The target is a glutaredoxin domain-containing protein.

Target sequence: MKVEMYTLSTCPWCNKTKEFFKEKNIDFNYIDYDLADDEEKKRIIADMRQSAGQTSFPFVKIDDEVVVGYDIDKYEELIAKAS

Starting binder: GGYPMPAYPEEELTKEQRKISRRVNRLIQRLLDRYDKLKGRMSKRDQRRVFRFLARIDKNLDDYIQGKSEYDEELTKRAEKKIEKILEEAKKNR

Structure prediction before any mutation:
Amino acid sequence: MKVEMYTLSTCPWCNKTKEFFKEKNIDFNYIDYDLADDEEKKRIIADMRQSAGQTSFPFVKIDDEVVVGYDIDKYEELIAKAS
Amino acid sequence: GGYPMPAYPEEELTKEQRKISRRVNRLIQRLLDRYDKLKGRMSKRDQRRVFRFLARIDKNLDDYIQGKSEYDEELTKRAEKKIEKILEEAKKNR
Repeated sequence: MKVEMYTLSTCPWCNKTKEFFKEKNIDFNYIDYDLADDEEKKRIIADMRQSAGQTSFPFVKIDDEVVVGYDIDKYEELIAKAS
Repeated sequence: GGYPMPAYPEEELTKEQRKISRRVNRLIQRLLDRYDKLKGRMSKRDQRRVFRFLARIDKNLDDYIQGKSEYDEELTKRAEKKIEKILEEAKKNR
């Protein structure tokens, strides 16, 4: 199972999302959009618009599924599906 | 289901919206930090109530940013008070 996310370093829901996966012992990668350079910011926004049609954080990808926002029930659903 | 509470990147916000967003996000972070320390002393019902009130605070901000309403400072203060009451009661449950 592959977990990747776009976050903001100052976003409390992004912090809770990272904490959720840590507590489940699930490895993940993240990029803090607010700390990225301009070229990477443009790439991230383009990816979010193409994948979900919105630019809200946290933006969470679990395998091929995208969840926008802090949604524990949806994360657990997708984790169960992947196992 | 759950708590779909997206945050917005600052370049999409006006100066006034950024100021309010930063203040509200700092409040939510502080309340979540306290919640994490006390959640082991709470019923599952009270845990859900804290997150329901946090969702109201976030929805207030979201509605303001989307232009659906003016920012409702009193709504945020009332929700904060309800969360703080639950947290203080949990602190006393040793």

All structures and effects described here are computed predictions, with no experimental confirmation.

## Round 1: L54I

With L54I, predicted binding is about equal to that of the reference, which for now is the starting design. Leu54, in the binder's second helix, rests against target Trp13, and isoleucine does the same. The two side chains have the same size and similar hydrophobicity, so this contact apparently tolerates a shift in branching. Leu54 stays.

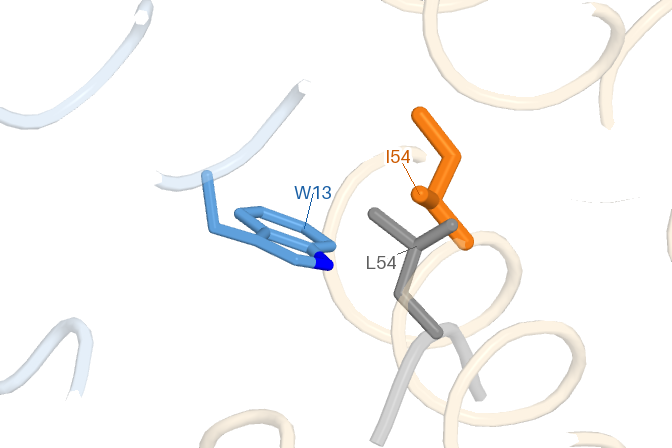
L54I beside target Trp13, with the old side chain in gray, the new one in orange and the target in blue. The close-ups each come from a single predicted structure, whose polar contacts are dashed; only those that persist from model to model count as bonds in the text.

## Round 2: L32K

Here L32K is examined, and it greatly diminishes predicted binding. Leu32, in the binder's first helix, lies against target Pro12, Trp13 and Lys16. The lysine variant cannot be placed reliably on the target, so its contacts are unknown. A positive charge plausibly suits neither the two rings nor the positive Lys16. The edit is dropped.

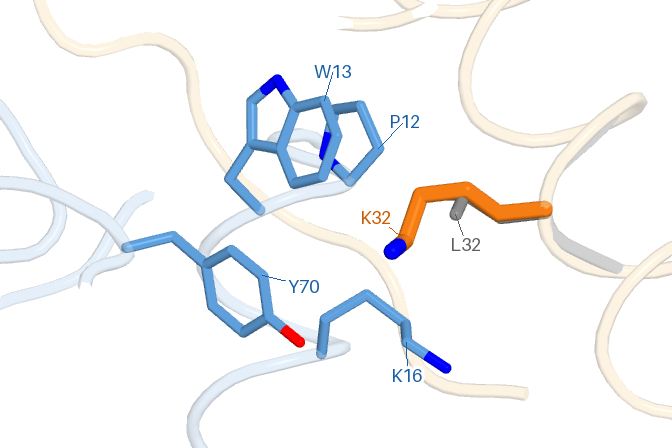
L32K laid onto the earlier design's pose, near target Pro12, Trp13, Lys16 and Tyr70.

## Round 3: M5P

The M5P variant is predicted to be far better able to bind. Met5, in the binder's N-terminal loop, touches target Trp13, whereas proline makes no consistent contact. Nearby, binder Tyr3 gains packing with target Asp71 and Ile72 and a hydrogen bond to the backbone of target Asp73. Binder Ala7 loses its packing with target Phe57.

Proline restricts the backbone, so the benefit may come from a loop shape that seats its neighbors better. This variant becomes the reference.

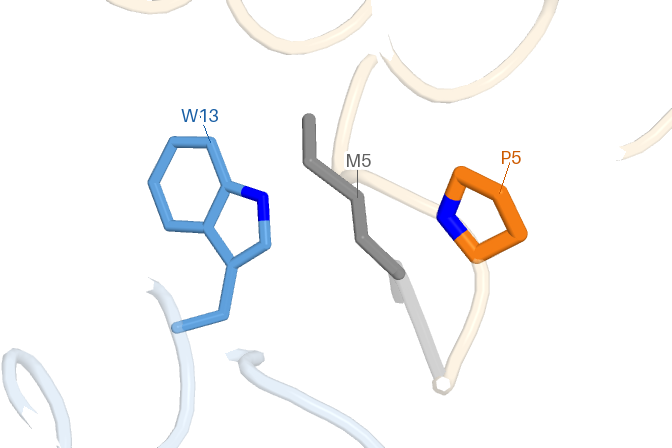
M5P beside target Trp13.

## Round 4: L32F+E73P

After L32F+E73P, the modelled binder holds the target much more loosely than the reference does. In the reference, Leu32 meets target Trp13 and Lys16, and phenylalanine adds target Pro12. Binder Lys39 also ceases to sit near the like charge of target Lys16. Neither change explains the loss.

Binder position 73, in the third helix, has no lasting target contact with either residue. Proline can disrupt a helix, but this pair cannot show which edit is responsible. Neither is kept.

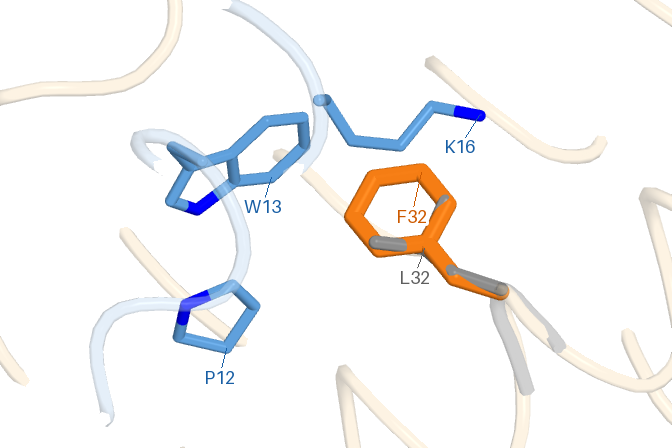
L32F with target Pro12, Trp13 and Lys16.

## Round 5: D58N

With D58N, the binder is expected to bind much like the reference. Asp58, in the binder's second helix, only grazes target Trp13, while asparagine forms a hydrogen bond with it. A neutral amide is a reasonable neighbor for a largely nonpolar ring, yet the new bond brings no clear gain. The reference is unchanged.

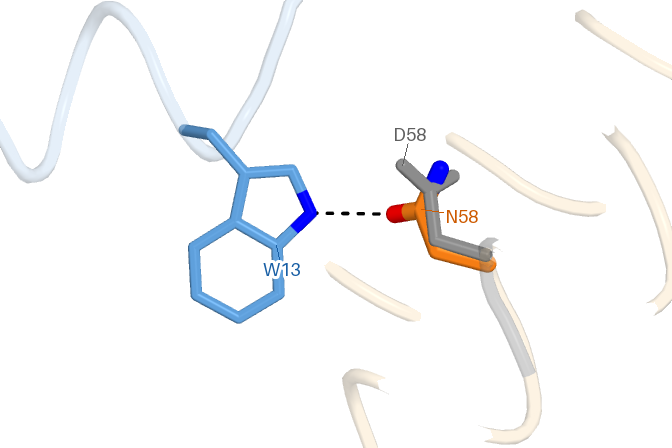
D58N beside target Trp13.

## Round 6: Y8D+P9M

The binder is changed by Y8D+P9M, and a large impairment of predicted binding follows. In the reference loop, Tyr8 leans on target Ser56, and Pro9 sits against target Tyr33 and Phe57. The variant has no dependable placement. Trading an aromatic ring for a small charged group could cost packing, and removing proline could loosen the loop, but the two effects cannot be separated. Both edits are discarded.

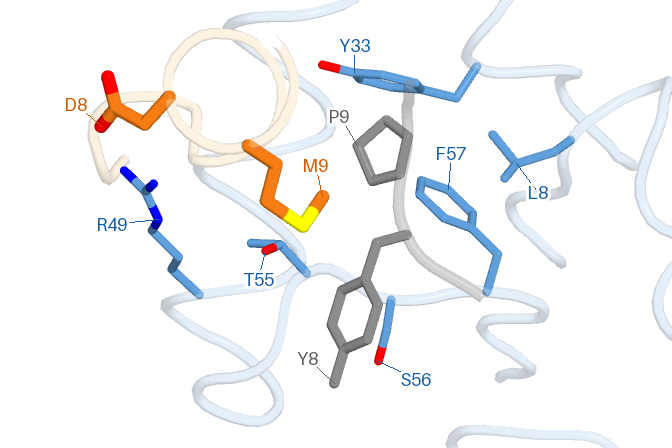
Y8D+P9M laid onto the earlier design's pose, with target Leu8, Tyr33, Arg49, Thr55, Ser56 and Phe57.

## Round 7: P9I

For P9I, predicted binding is likely equal to that of the reference. Isoleucine preserves proline's contacts with target Tyr33 and Phe57 and also reaches target Ile45. Meanwhile, binder Tyr8 loses its contact with target Ser56, and binder Glu11 loses its hydrogen bond to target Tyr33. The gains and losses may cancel. Proline is evidently not essential at this hydrophobic site, but it stays.

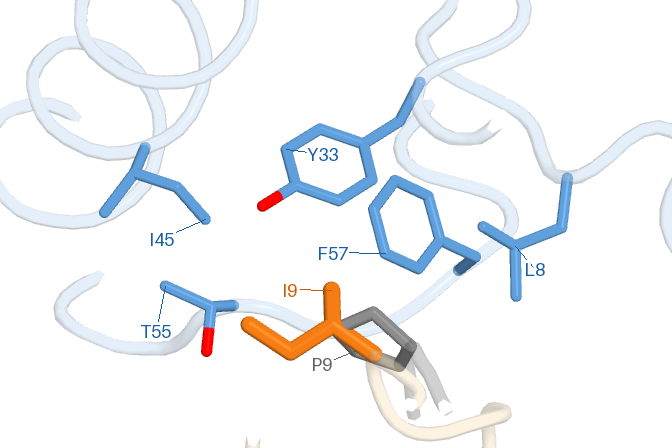
P9I among target Leu8, Tyr33, Ile45, Thr55 and Phe57.

## Round 8: L32F

Here L32F is examined alone, and predicted binding is sharply diminished. Leucine's contacts with target Trp13 and Lys16 give way to a complex with no reliable arrangement. The loss in round 4 therefore need not have come from E73P. Phenylalanine is hydrophobic but larger and more rigid than leucine, and this version of the binder may be unable to accommodate it. Leu32 remains.

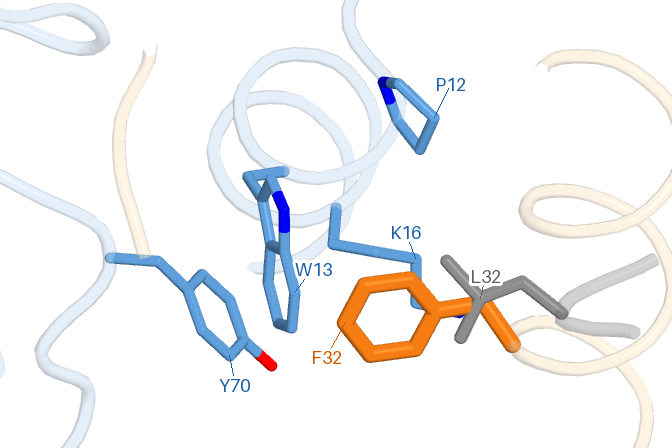
L32F near target Pro12, Trp13, Lys16 and Tyr70.

## Round 9: A7Q+D58N

The A7Q+D58N variant is predicted to be better able to bind. Binder Gln7 retains alanine's backbone hydrogen bond with target Phe57 and adds packing against target Cys11. Binder Asn58 again turns a glancing contact with target Trp13 into a hydrogen bond.

Since D58N alone makes no clear difference in round 5, the gain seems to involve the longer side chain at position 7, either by itself or together with Asn58. Both edits enter the reference.

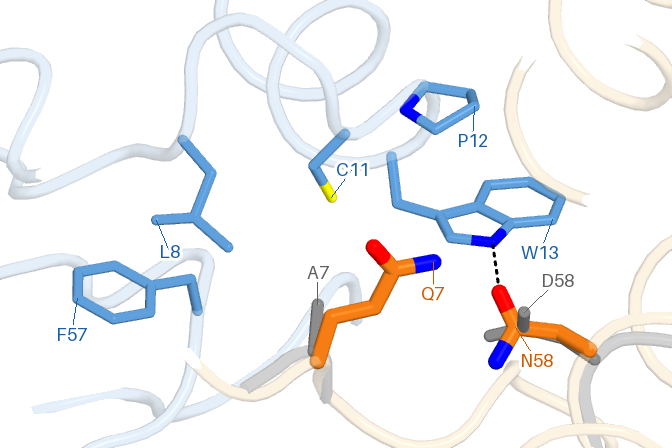
A7Q+D58N with target Leu8, Cys11, Pro12, Trp13 and Phe57.

## Round 10: P6D+Q29F

After P6D+Q29F, the binder is expected to hold on far more loosely. In the reference, loop residue Pro6 lies on target Ser56 and Val68. Gln29, in the binder's first helix, touches target Pro12 and hydrogen-bonds to target Asn15. No trustworthy arrangement emerges for the variant. Aspartate may be a poor match beside Val68, and phenylalanine adds bulk while removing an amide, so either edit could be at fault. Neither is carried forward.

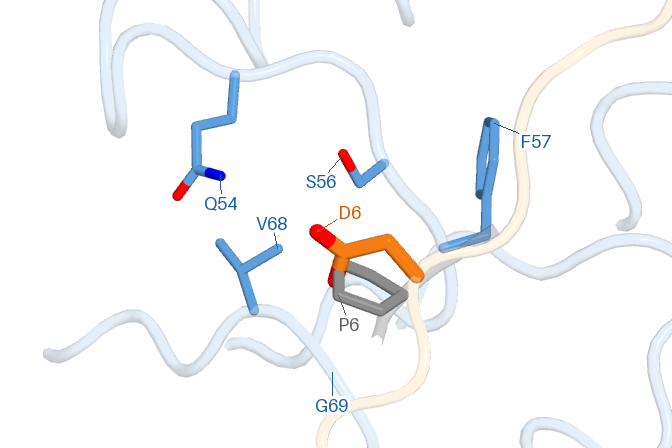
P6D near target Gln54, Ser56, Phe57, Val68 and Gly69.

## Round 11: P6K+S21N

With P6K+S21N, the binder is predicted to bind more tightly. Binder Lys6 keeps the contact with target Ser56 but gives up target Val68. Position 21, in the binder's first helix, makes no regular target contact before or after.

The loop's contacts shift: binder Pro4 now meets target Gly69 and Asp71, and binder Pro5 meets target Trp13, while binder Tyr3 stops packing against target Tyr70, Asp71 and Ile72. Replacing the rigid Pro6 may let the loop settle differently, although a contribution from S21N cannot be excluded. The pair joins the reference.

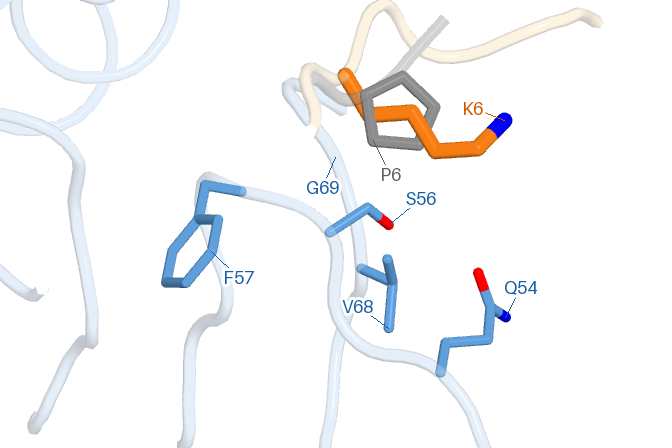
P6K near target Gln54, Ser56, Phe57, Val68 and Gly69.

## Round 12: Q7A

The binder is changed by Q7A, with no net effect on predicted binding. Alanine loses glutamine's current contact with target Trp13 but still touches target Cys11 and keeps the backbone hydrogen bond with target Phe57. Binder Gln29 regains its hydrogen bond to target Asn15. In this setting the long side chain appears dispensable, perhaps because the backbone does much of the work. The reference retains Gln7.

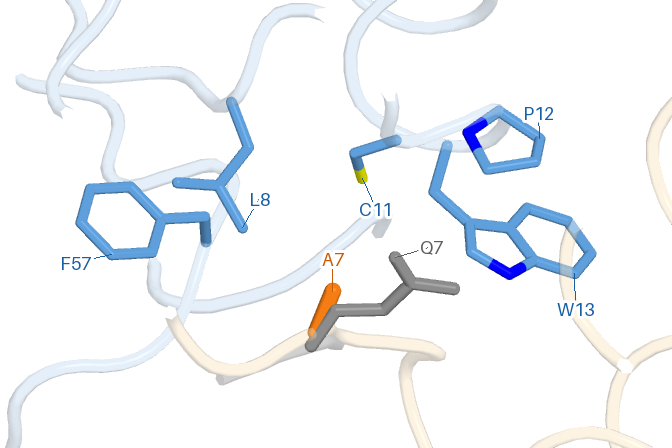
Q7A with target Leu8, Cys11, Pro12, Trp13 and Phe57.

## Round 13: K39Y

For K39Y, predicted binding is about level with the reference. Lys39, in the loop after the binder's first helix, lies close to the like charge of target Lys16. Tyrosine removes that pairing but finds no stable contact of its own. Any repulsion is probably too weak to matter much here, and Lys39 stays.

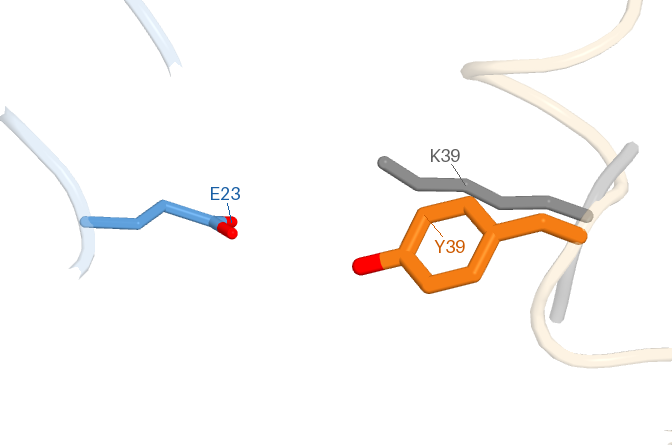
K39Y shown with target Glu23.

## Round 14: Q29L+F51L

Here Q29L+F51L is examined, and predicted binding is essentially unaffected. Binder Leu29 touches target Pro12, as glutamine does. In the binder's second helix, Phe51 rests against target Trp13 and Tyr70, which the smaller leucine only brushes. Either that aromatic packing contributes little, or a more hydrophobic position 29 offsets its loss. Neither edit is adopted.

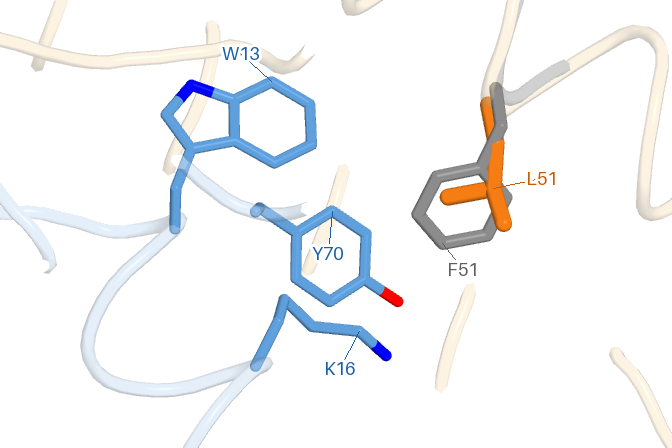
F51L near target Trp13, Lys16 and Tyr70.

## Round 15: Q7A+L32F

The Q7A+L32F variant is predicted to be better able to bind. Binder Ala7 again gives up target Trp13 while keeping target Cys11 and the backbone bond with target Phe57. In the reference, Leu32 now touches only target Lys16, whereas phenylalanine spans target Pro12, Trp13 and Lys16. Binder Gln29 recovers its bond to target Asn15, and binder Lys39 is no longer close to target Lys16.

Q7A alone is neutral in round 12, which points to Phe32, at least alongside Ala7. Yet that same pairing fares poorly in round 8. The edits adopted since then that remain, P6K, S21N and D58N, may let the larger ring fit, though the contacts do not show how. This variant becomes the reference.

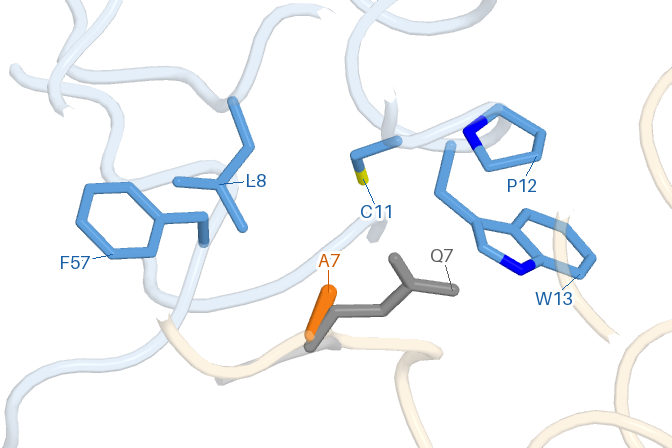
Q7A beside target Leu8, Cys11, Pro12, Trp13 and Phe57.

## Round 16: E11L

After E11L, the modelled binder holds on much more loosely. Glu11, in the binder's loop, packs against and hydrogen-bonds to target Tyr33 and forms a salt bridge with target Lys41. Leucine keeps none of these contacts. Binder Pro4, Tyr8 and Glu12 also lose their contacts with target Gly69, Ser56 and Thr55, respectively.

Binder Phe32 gains target Tyr70, and binder Asp33 gains a salt bridge with target Lys16, but these evidently do not compensate. The carboxylate seems to anchor the loop, and Glu11 is retained.

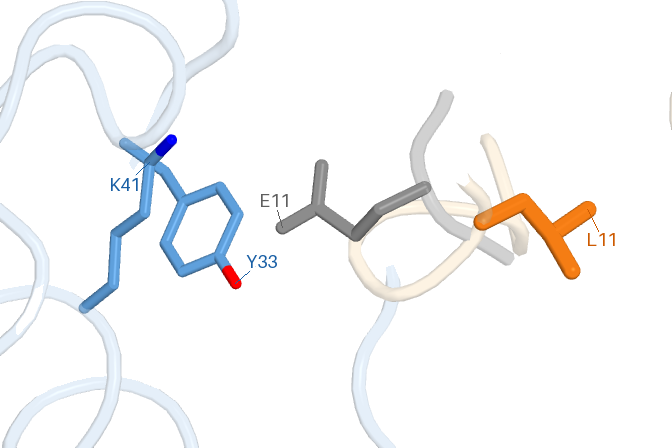
E11L with target Tyr33 and Lys41.

## What the target wants

The best design overall comes from round 15. It carries M5P+P6K+S21N+L32F+D58N and is predicted to bind far better than the starting design.

Final binder: GGYPPKAYPEEELTKEQRKINRRVNRLIQRLFDRYDKLKGRMSKRDQRRVFRFLARINKNLDDYIQGKSEYDEELTKRAEKKIEKILEEAKKNR

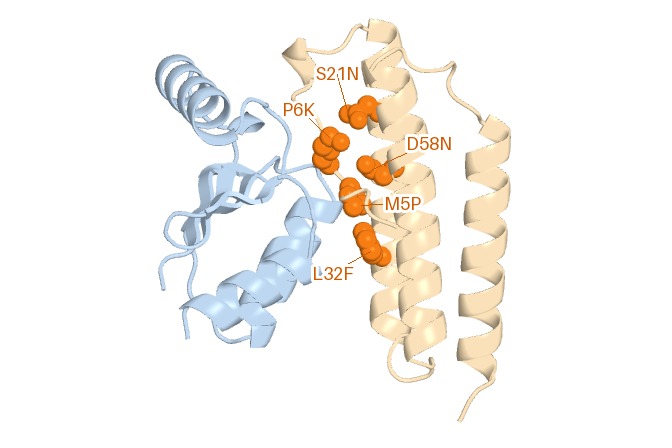
The final complex, with the target in pale blue, the binder in pale orange and the side chains that differ from the start as orange spheres.

The predictions favor a binder that lays a loop along the target and brings two helices against target Pro12 and Trp13. In the loop, they favor proline at position 5, whose backbone bonds to target Tyr70, and lysine at 6, tested only together with S21N. Position 7 pairs its backbone with target Phe57 and accepts alanine or glutamine. Tyr8 rests on target Ser56, and position 9 suits proline or isoleucine against target Tyr33 and Phe57. Glu11 supplies a negative charge for target Lys41 and a hydrogen bond for target Tyr33.

On the helices, the predictions favor hydrophobic side chains around target Trp13, with leucine or isoleucine at 54 and a nonpolar residue at 32. Phenylalanine at 32 helps only in the later design, so its value depends on the rest of the binder. Asn58 adds a hydrogen bond to target Trp13, though it brings no clear gain alone. Positions 29, 39 and 51 tolerate some change.

The predictions disfavor lysine at 32 and leucine in place of Glu11. They also disfavor Y8D+P9M and P6D+Q29F, each of which puts an aspartate into the loop, although neither pair reveals which edit does the harm.